# A nanobody against a T9SS sorting domain

The surface covered by this nanobody consisted of strands and neighbouring loops, with hydrophobic side chains lying beside lysines and arginine. It belonged to a T9SS type A sorting domain-containing protein from a Candidatus Lokiarchaeota archaeon, possibly one domain of a longer chain.

Target: MASYNNFIIEAPFAKSTTFRLRQNYPNPFSKSGRQGTAITKIHFDLSRTDDAVLKIYNVLRQEISTLAQGKYQPGRHEIGFEAANLPADVYPYVLRIGDRVLTKKMLVVD

Starting nanobody: EVQLVESGGGLVQAGGSLRLSCAASGFTVSDYNMYWYRQAPGKEREWVAAILTDGSAYYADSVKGRFTISRDNSKNTVYLQMNSLKPEDTAVYYCNVDVDIGDDETIDYWGQGTQVTVSS

Modelled complex:
């Protein structure tokens, strides 16, 4: 199963079984990309159509960005994130689907 | 029940060393990324070090080369070896983990912290 396609609609067993929030890849990831950009990929899986909100916070629980918000079909979804202008630190990212709240942490390094 | 208990803090002169311990229960430390943070009086909490499930370790710039994070899976414990301590390292040090509870929820756990005081 490919872990970082833009949309993982072609992975039918992931679409049919669970919802989950996956660890970002690469992790850690560096701000040293060209023009100060570096990109990590975050995947989440839905087992049914649902409203989903994916947000990134800092360690003080302040919101940094909303990466996904809306109604998503079953399957695996891929979202890119750039850490340009963020200090090297740990950044929680939180997926909310109804009463479900899943959290992972991404590590930004210089 | 998940618990994190930090220990090993104390008073030390600048240039000295301390080893902090984070004893974990309710989960296996090698299954999760583990973190050390610190908070000095009047300042915001800041990240210090991380050890990932694969054993790789990462550090904030302010502590690189002086601090080492490690774990002992047989004791279910994570360590922070702090060398060449500076007065600026004075803080309460916290151990942290996010643990998945079933398929529905991730809970962010913190220890109560251990005080480190570095005198000049």
């Amino acid at each position: 199963m490919a872990s970082y396609n833009n949309f993982i609609i072609e992975a039918p067993f992931a679409k049919s079984t669970t919802f989950r929030l996956r660890q970002n890849y690469p992790n850690p990831f560096s701000k040293s990309g060209r023009q100060g950009t570096a990109i990590t990929k975050i995947h989440f899986d839905l087992s049914r159509t649902d409203d989903a909100v994916l947000k990134i916070y800092n360690v003080l629980r302040q919101e940094i960005s909303t990466l996904a918000q809306g109604k998503y079909q079953p399957g695996r979804h891929e979202i890119g994130f750039e850490a340009a202008n963020l200090p090297a630190d740990v950044y929680p990212y939180v997926l909310r689907i109804g009463d479900r709240v899943l959290t992972k942490k991404m590590l930004v390094v210089d | 029940e998940v618990q994190l208990v930090e220990s090993g803090g104390g008073l030390v002169q600048a240039g000295g060393s301390l080893r902090l311990s984070c004893a974990a229960s309710g989960f296996t430390v090698s299954d999760y990324n583990m973190y050390w943070y610190r908070q000095a009086p009047g300042k915001e909490r800041e990240w210090v070090a991380a050890i990932l499930t694969d054993g790789s370790a990462y550090y904030a710039d302010s502590v690189k080369g002086r601090f080492t994070i490690s774990r002992d899976n047989s004791k279910n414990t994570v360590y922070l070896q702090m060398n060449s301590l500076k007065p600026e390292d004075t803080a309460v040090y916290y151990c942290n983990v996010d643990v998945d509870i079933g398929d529905d929820e991730t809970i962010d756990y913190w220890g109560q912290g251990t005080q480190v005081t570095v005198s000049s």

All structures and binding outcomes here were computational estimates, and none was measured. Residues are numbered sequentially along each chain, without an antibody numbering scheme. Each step mutated the working design, the best so far, and mutations were carried forward only where stated.

## The binding loops and the target's strands

Step 1 made Asn33Leu in CDR1, where the asparagine grazed target Gln23 and Asn27. For this variant, we would expect weaker binding than the working design's. Leucine brushed only Asn27, and although some packing appeared elsewhere, binder Tyr37, Tyr58 and Asp104 each lost some. A hydrophobic side chain may have suited these polar neighbours poorly.

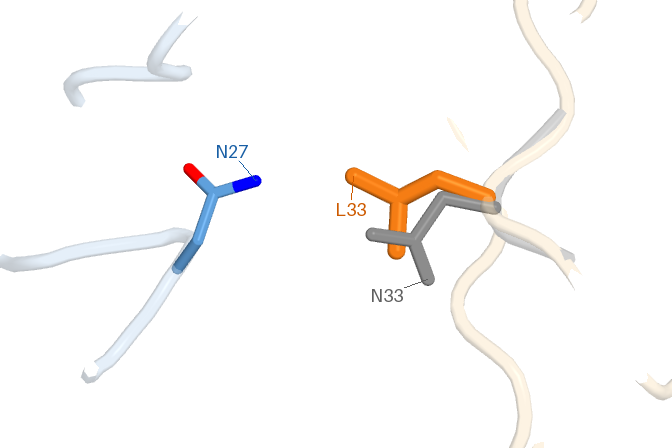
Asn33Leu near target Asn27, with the old binder laid onto the new pose; close-ups show old side chains gray, new ones orange and target residues blue. Here and below, any dashes link polar atoms that lie close in one sampled model; only those that persist from model to model count as bonds in the text.

Step 2 combined Asn33Gly with Asp103Phe in CDR3, where the aspartate lightly touched target Phe19 and Leu102. This binder was predicted to be a far weaker hit than the working design. No reliable pose emerged, and the sparse original contacts explained little.

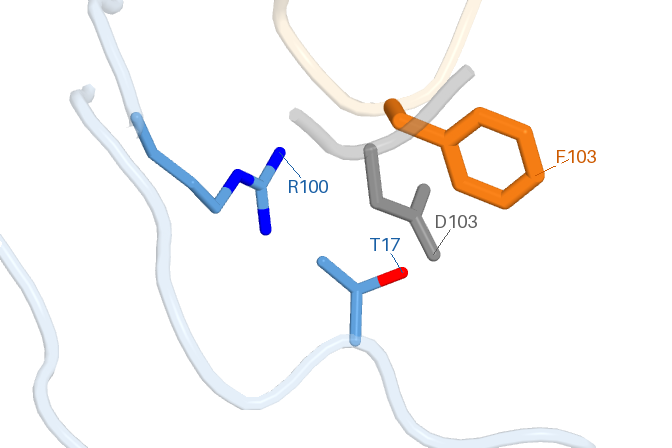
Asp103Phe with target Thr17 and Arg100.

Step 3 paired Tyr58Gln with Asp108Tyr. The CDR2 tyrosine had rested on target Pro28 and Leu107, and the CDR3 aspartate had formed a salt bridge with target Lys105. In the prediction, the pair seemed highly unfavorable to binding. The complex could not be placed confidently; losing the ring, the charge or both could have been responsible.

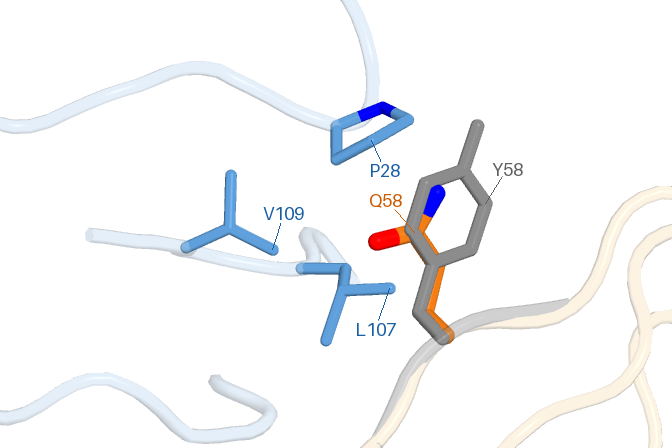
Tyr58Gln laid onto the earlier pose, with target Pro28, Leu107 and Val109.

Step 4 made Asp98Asn in CDR3, whose aspartate lay against target Lys105 and formed a salt bridge with it. Introducing it gave much looser predicted binding, with no dependable pose. Asparagine has nearly the shape of aspartate, so the missing negative charge was the likely cause.

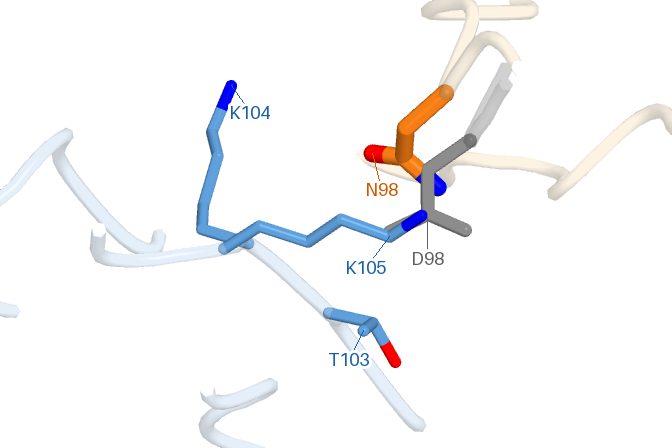
Asp98Asn with target Thr103, Lys104 and Lys105.

Step 5 made Thr106Arg in CDR3. The threonine paired backbone to backbone with target Val101, packed against Leu102 and Thr103, and hydrogen-bonded to the Thr103 backbone. The variant was flagged as probably far looser than the working design. The pose shifted, arginine lay against target Lys104, and binder Asp104 lost its own pairing with Val101. A long, positive side chain probably could not fit this close approach to the strand.

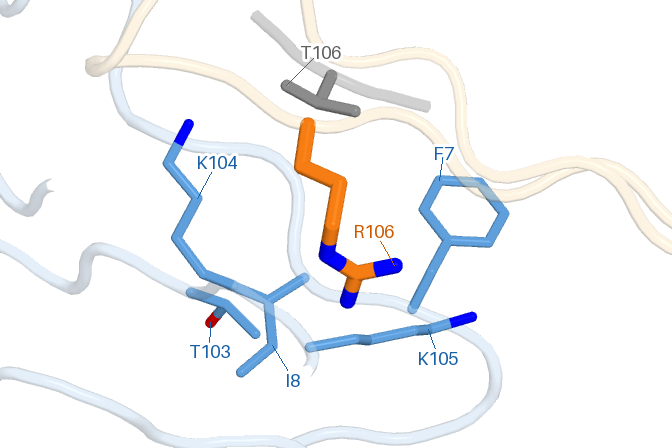
Thr106Arg near target Thr103, Lys104 and Lys105, with the old binder laid onto the new pose.

Step 6 combined Asp104Gln and Glu105Arg in CDR3. The aspartate had packing and a salt bridge with target Arg100, plus a backbone bond to Val101; the glutamate only skimmed Val101 and Leu102. Here we would expect stronger binding than the working design's, and both mutations were carried forward.

Gln104 kept the packing and backbone bond, while the new arginine remained in light contact. Binder Asp103 took over the salt bridge to Arg100, and binder Asp108 gained one to target Arg61. Thinning out a crowded run of acids may have let the loop settle better, though neither mutation was tested alone.

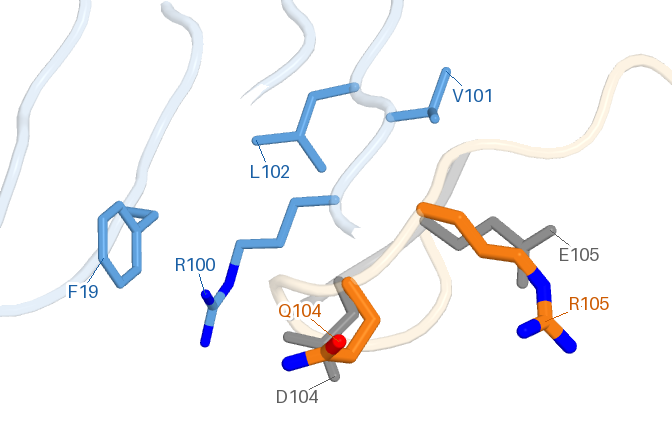
Asp104Gln and Glu105Arg with target Phe19, Arg100, Val101 and Leu102.

## Around the target's Val90 and Lys105

Step 7 paired Tyr35Lys with Thr106Val. The CDR1 tyrosine packed on target Val90 and Lys105, and the threonine held the strand from Val101 to Thr103. This binder was a weaker predicted hit than the working design. It docked differently, with Lys35 reaching the target's Asn27 backbone and Pro28, and Val106 meeting Gln23 and Tyr25. Together the mutations apparently removed the supports of the earlier pose.

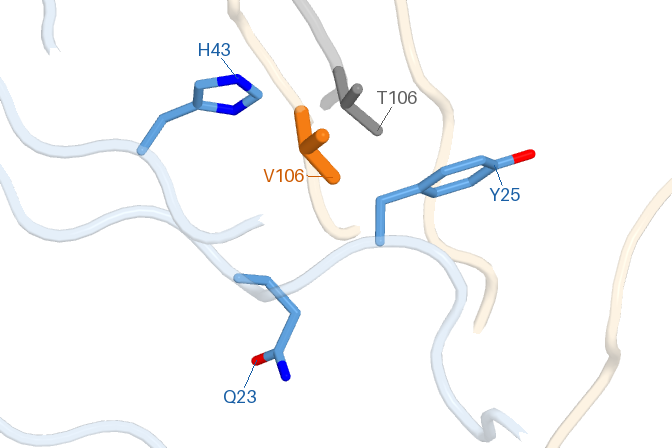
Thr106Val near target Gln23, Tyr25 and His43, with the old binder laid onto the new pose.

Step 8 combined Asp98Glu and Asp108Gly. Both aspartates bridged to target Lys105, and Asp108 also to Arg61. The pair seemed strongly unfavorable to modelled binding, and no trustworthy pose remained. Glutamate preserved the charge at 98, but its extra length could not be judged apart from the loss of Asp108.

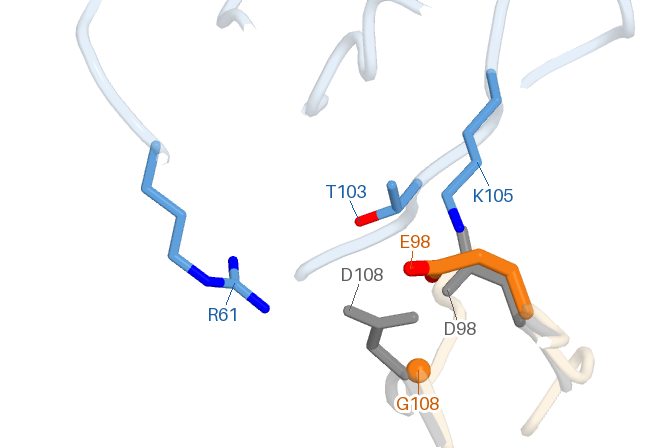
Asp98Glu and Asp108Gly laid onto the earlier pose, with target Arg61, Thr103 and Lys105.

Step 9 made Asn33Thr and Tyr35Phe. The asparagine by now hydrogen-bonded to target Gln23, while the tyrosine lay on Val90 and Lys105. With both introduced, predicted binding loosened. Phenylalanine preserved the packing, but threonine made no lasting contact, which cast suspicion on position 33 without isolating it.

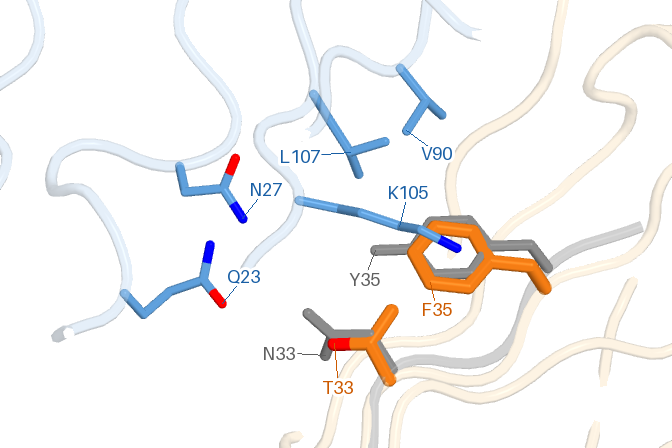
Tyr35Phe and Asn33Thr with target Gln23, Asn27, Val90 and Lys105.

Step 10 made Asp108Lys, replacing the acid that bridged target Arg61 and Lys105. It was flagged as probably binding far more loosely than the working design. No convincing pose was found, plausibly because the reversed charge faced positive neighbours.

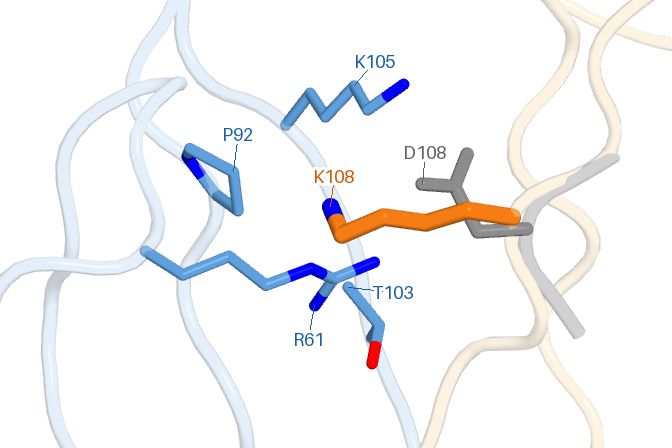
Asp108Lys laid onto the earlier pose, with target Arg61, Pro92, Thr103 and Lys105.

Step 11 made Tyr35Gln, replacing the ring that covered target Val90 and Lys105. For this variant, we would expect much weaker binding. Glutamine reached Val90 but not Lys105, and despite new contacts elsewhere, binder Trp47 left Val90 and Asn33 left Gln23. A flexible amide probably could not substitute for a broad, flat ring.

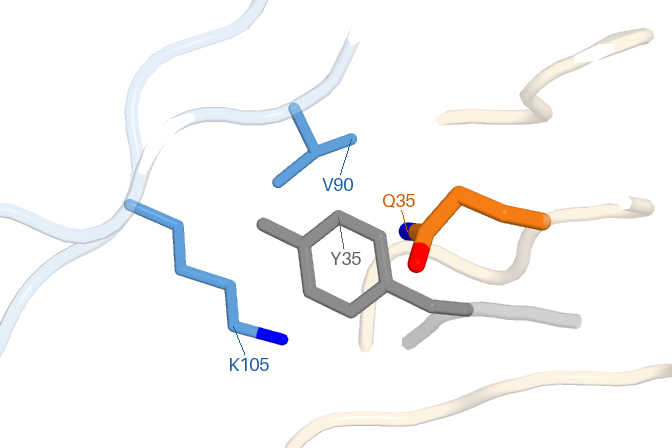
Tyr35Gln with target Val90 and Lys105.

Step 12 made Thr106Val alone, at the residue lying along target Val101 to Thr103. The result was a far weaker predicted hit than the working design. The pose moved, valine held no stable contact, and binder Asp103 lost target Arg100. Valine matches threonine's shape but lacks its hydroxyl, suggesting that the hydrogen bond to the Thr103 backbone helped anchor the loop.

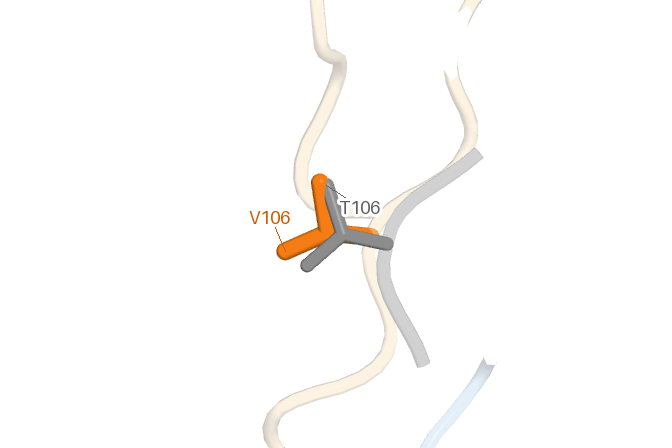
Thr106Val, with the old binder laid onto the new pose and no target residue close enough to draw.

Step 13 made Asp98Gly, removing a side chain that bridged to target Lys105. It seemed very unfavorable to computed binding. Glycine made no persistent contact, and the binder's links from Asn33 to Gln23 and Asp108 to Arg61 also vanished. As with asparagine, losing the charge was the likely problem, perhaps compounded by a floppier loop.

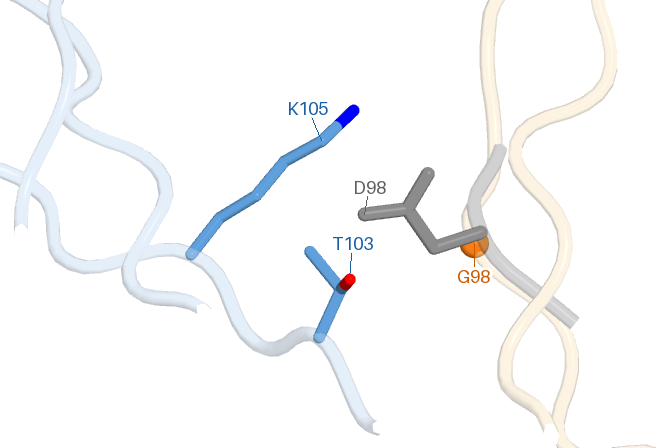
Asp98Gly with target Thr103 and Lys105.

## The central patch and its flanks

Step 14 paired Tyr58Asn, at the ring on target Pro28 and Leu107, with Thr106Ser, beside target Val101 to Thr103. Introducing them loosened predicted binding greatly. Asn58 touched Leu107 and Val109 but not Pro28, serine merely grazed Thr103, and binder Gln104 lost its backbone bond to Val101. Threonine's methyl group may have mattered alongside its hydroxyl, but the missing ring confounded that reading.

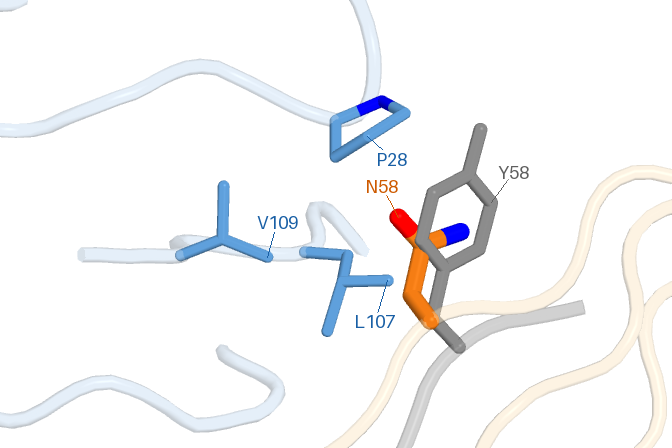
Tyr58Asn with target Pro28, Leu107 and Val109.

Step 15 combined Tyr35Phe with Asn96Arg. The tyrosine packed on target Val90 and Lys105, and the CDR3 asparagine hydrogen-bonded to that same lysine. The pair was flagged as probably much looser than the working design. In a shifted pose, Phe35 lay on Val90 and Leu107, while Arg96 touched target Val59 and sat close to Lys105. Repulsion between those positive charges was a plausible cause.

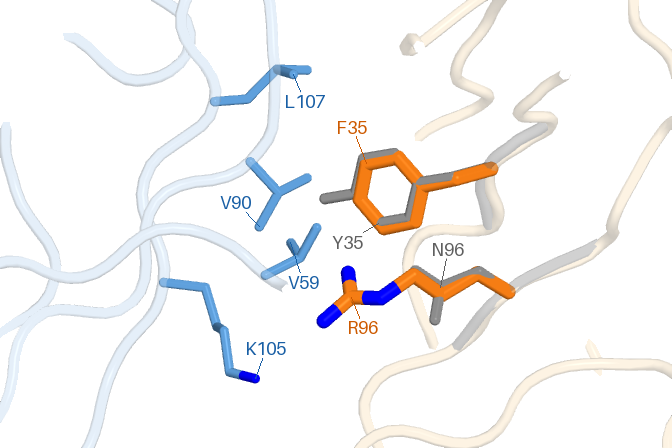
Tyr35Phe and Asn96Arg near target Val59, Val90, Lys105 and Leu107, with the old binder laid onto the new pose.

Step 16 made Asn96Glu, again replacing the hydrogen-bond partner of target Lys105. For this variant, we would expect stronger binding, and it became the working design. Glutamate formed a salt bridge with Lys105, while binder Asp108 lost its own. Position 96 may simply have been the better place from which to meet that charge.

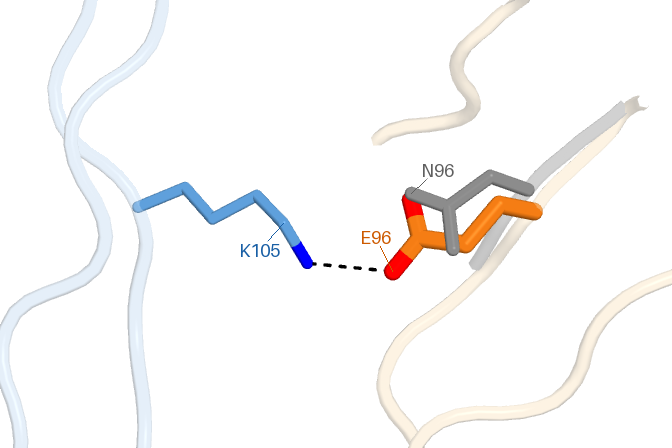
Asn96Glu with target Lys105.

Step 17 made Asp98Arg, at the other acid bridging target Lys105. This binder was predicted to be a much weaker hit, with no credible pose. Even with Glu96 present, the site apparently could not accept a bulky positive residue in place of the aspartate.

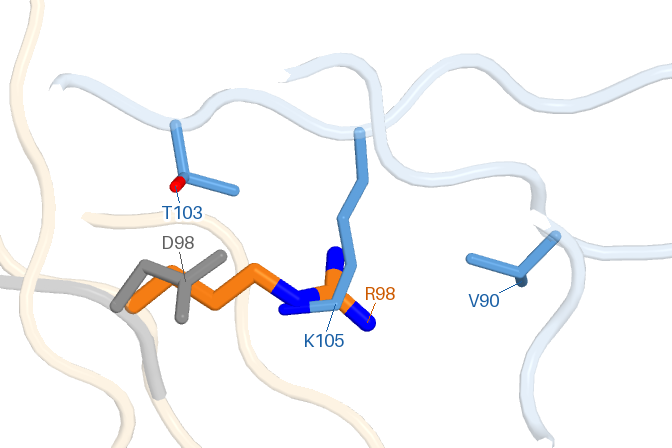
Asp98Arg laid onto the earlier pose, with target Val90, Thr103 and Lys105.

Step 18 made Tyr35Phe alone, at the ring on target Val90 and Lys105. It seemed inconsequential for predicted binding and was not kept. Phenylalanine retained the packing, and binder Arg45 gained a hydrogen bond to the target's Val59 backbone. The hydroxyl thus appeared dispensable, which pointed toward Asn33Thr and Asn96Arg in steps 9 and 15, although those preceded Glu96.

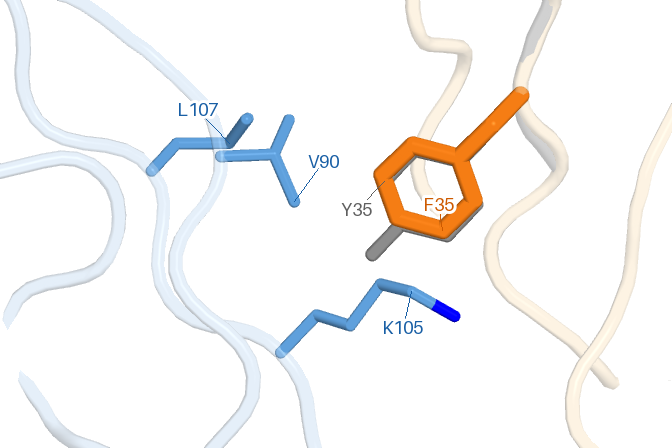
Tyr35Phe with target Val90, Lys105 and Leu107.

Step 19 paired Tyr58Ser with Glu96Val, replacing the ring on target Pro28 and Leu107 and an acid bridging Lys105. With both introduced, modelled binding became far looser and the pose uncertain. Lost packing and lost charge could each have contributed.

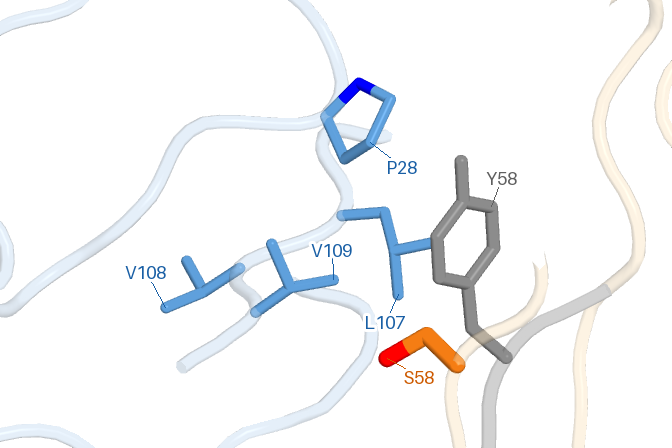
Tyr58Ser with target Pro28, Leu107, Val108 and Val109.

## What this target wants from a binder

The best design came from step 16 and carried Asn96Glu, Asp104Gln and Glu105Arg. Its interface was confidently modelled, and its predicted binding was far better than the starting nanobody's.

Final nanobody: EVQLVESGGGLVQAGGSLRLSCAASGFTVSDYNMYWYRQAPGKEREWVAAILTDGSAYYADSVKGRFTISRDNSKNTVYLQMNSLKPEDTAVYYCEVDVDIGDQRTIDYWGQGTQVTVSS

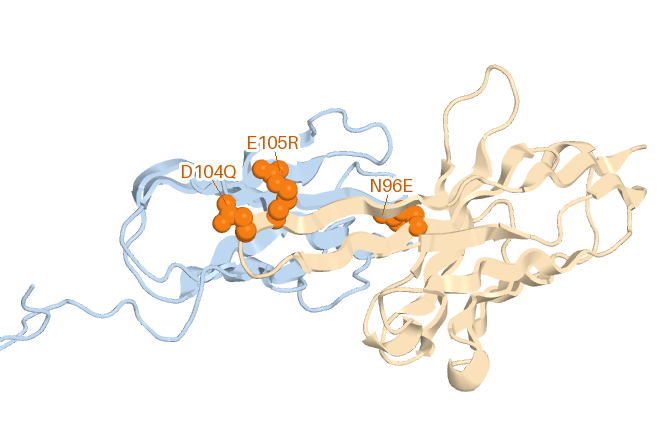
The final complex, with the target pale blue, the binder pale orange and the side chains that differ from the start as orange spheres.

The predictions favored acids facing the target's positive residues, above all binder Glu96 and Asp98 at Lys105. Binder Asp100 met Lys104, though it was never varied, and Asp103 met Arg100. Acid was not needed throughout CDR3, since Gln104 and Arg105 together were preferred to the original pair.

They also favored threonine at binder position 106, holding the loop against the target strand, and an aromatic ring at 35, either tyrosine or phenylalanine, over target Val90 and Lys105. Asn33 was preferred beside target Gln23. Tyr58 on target Pro28 and Leu107 looked worth keeping, though it was only replaced alongside other mutations. Framework residues Tyr37, Glu44 and Trp47 supplied further packing and went untested.

The changes to avoid, by these predictions, were positive side chains at binder positions 96, 98, 106 or 108, loss of the charge at 98, and loss of the ring at 35 or the hydroxyl at 106.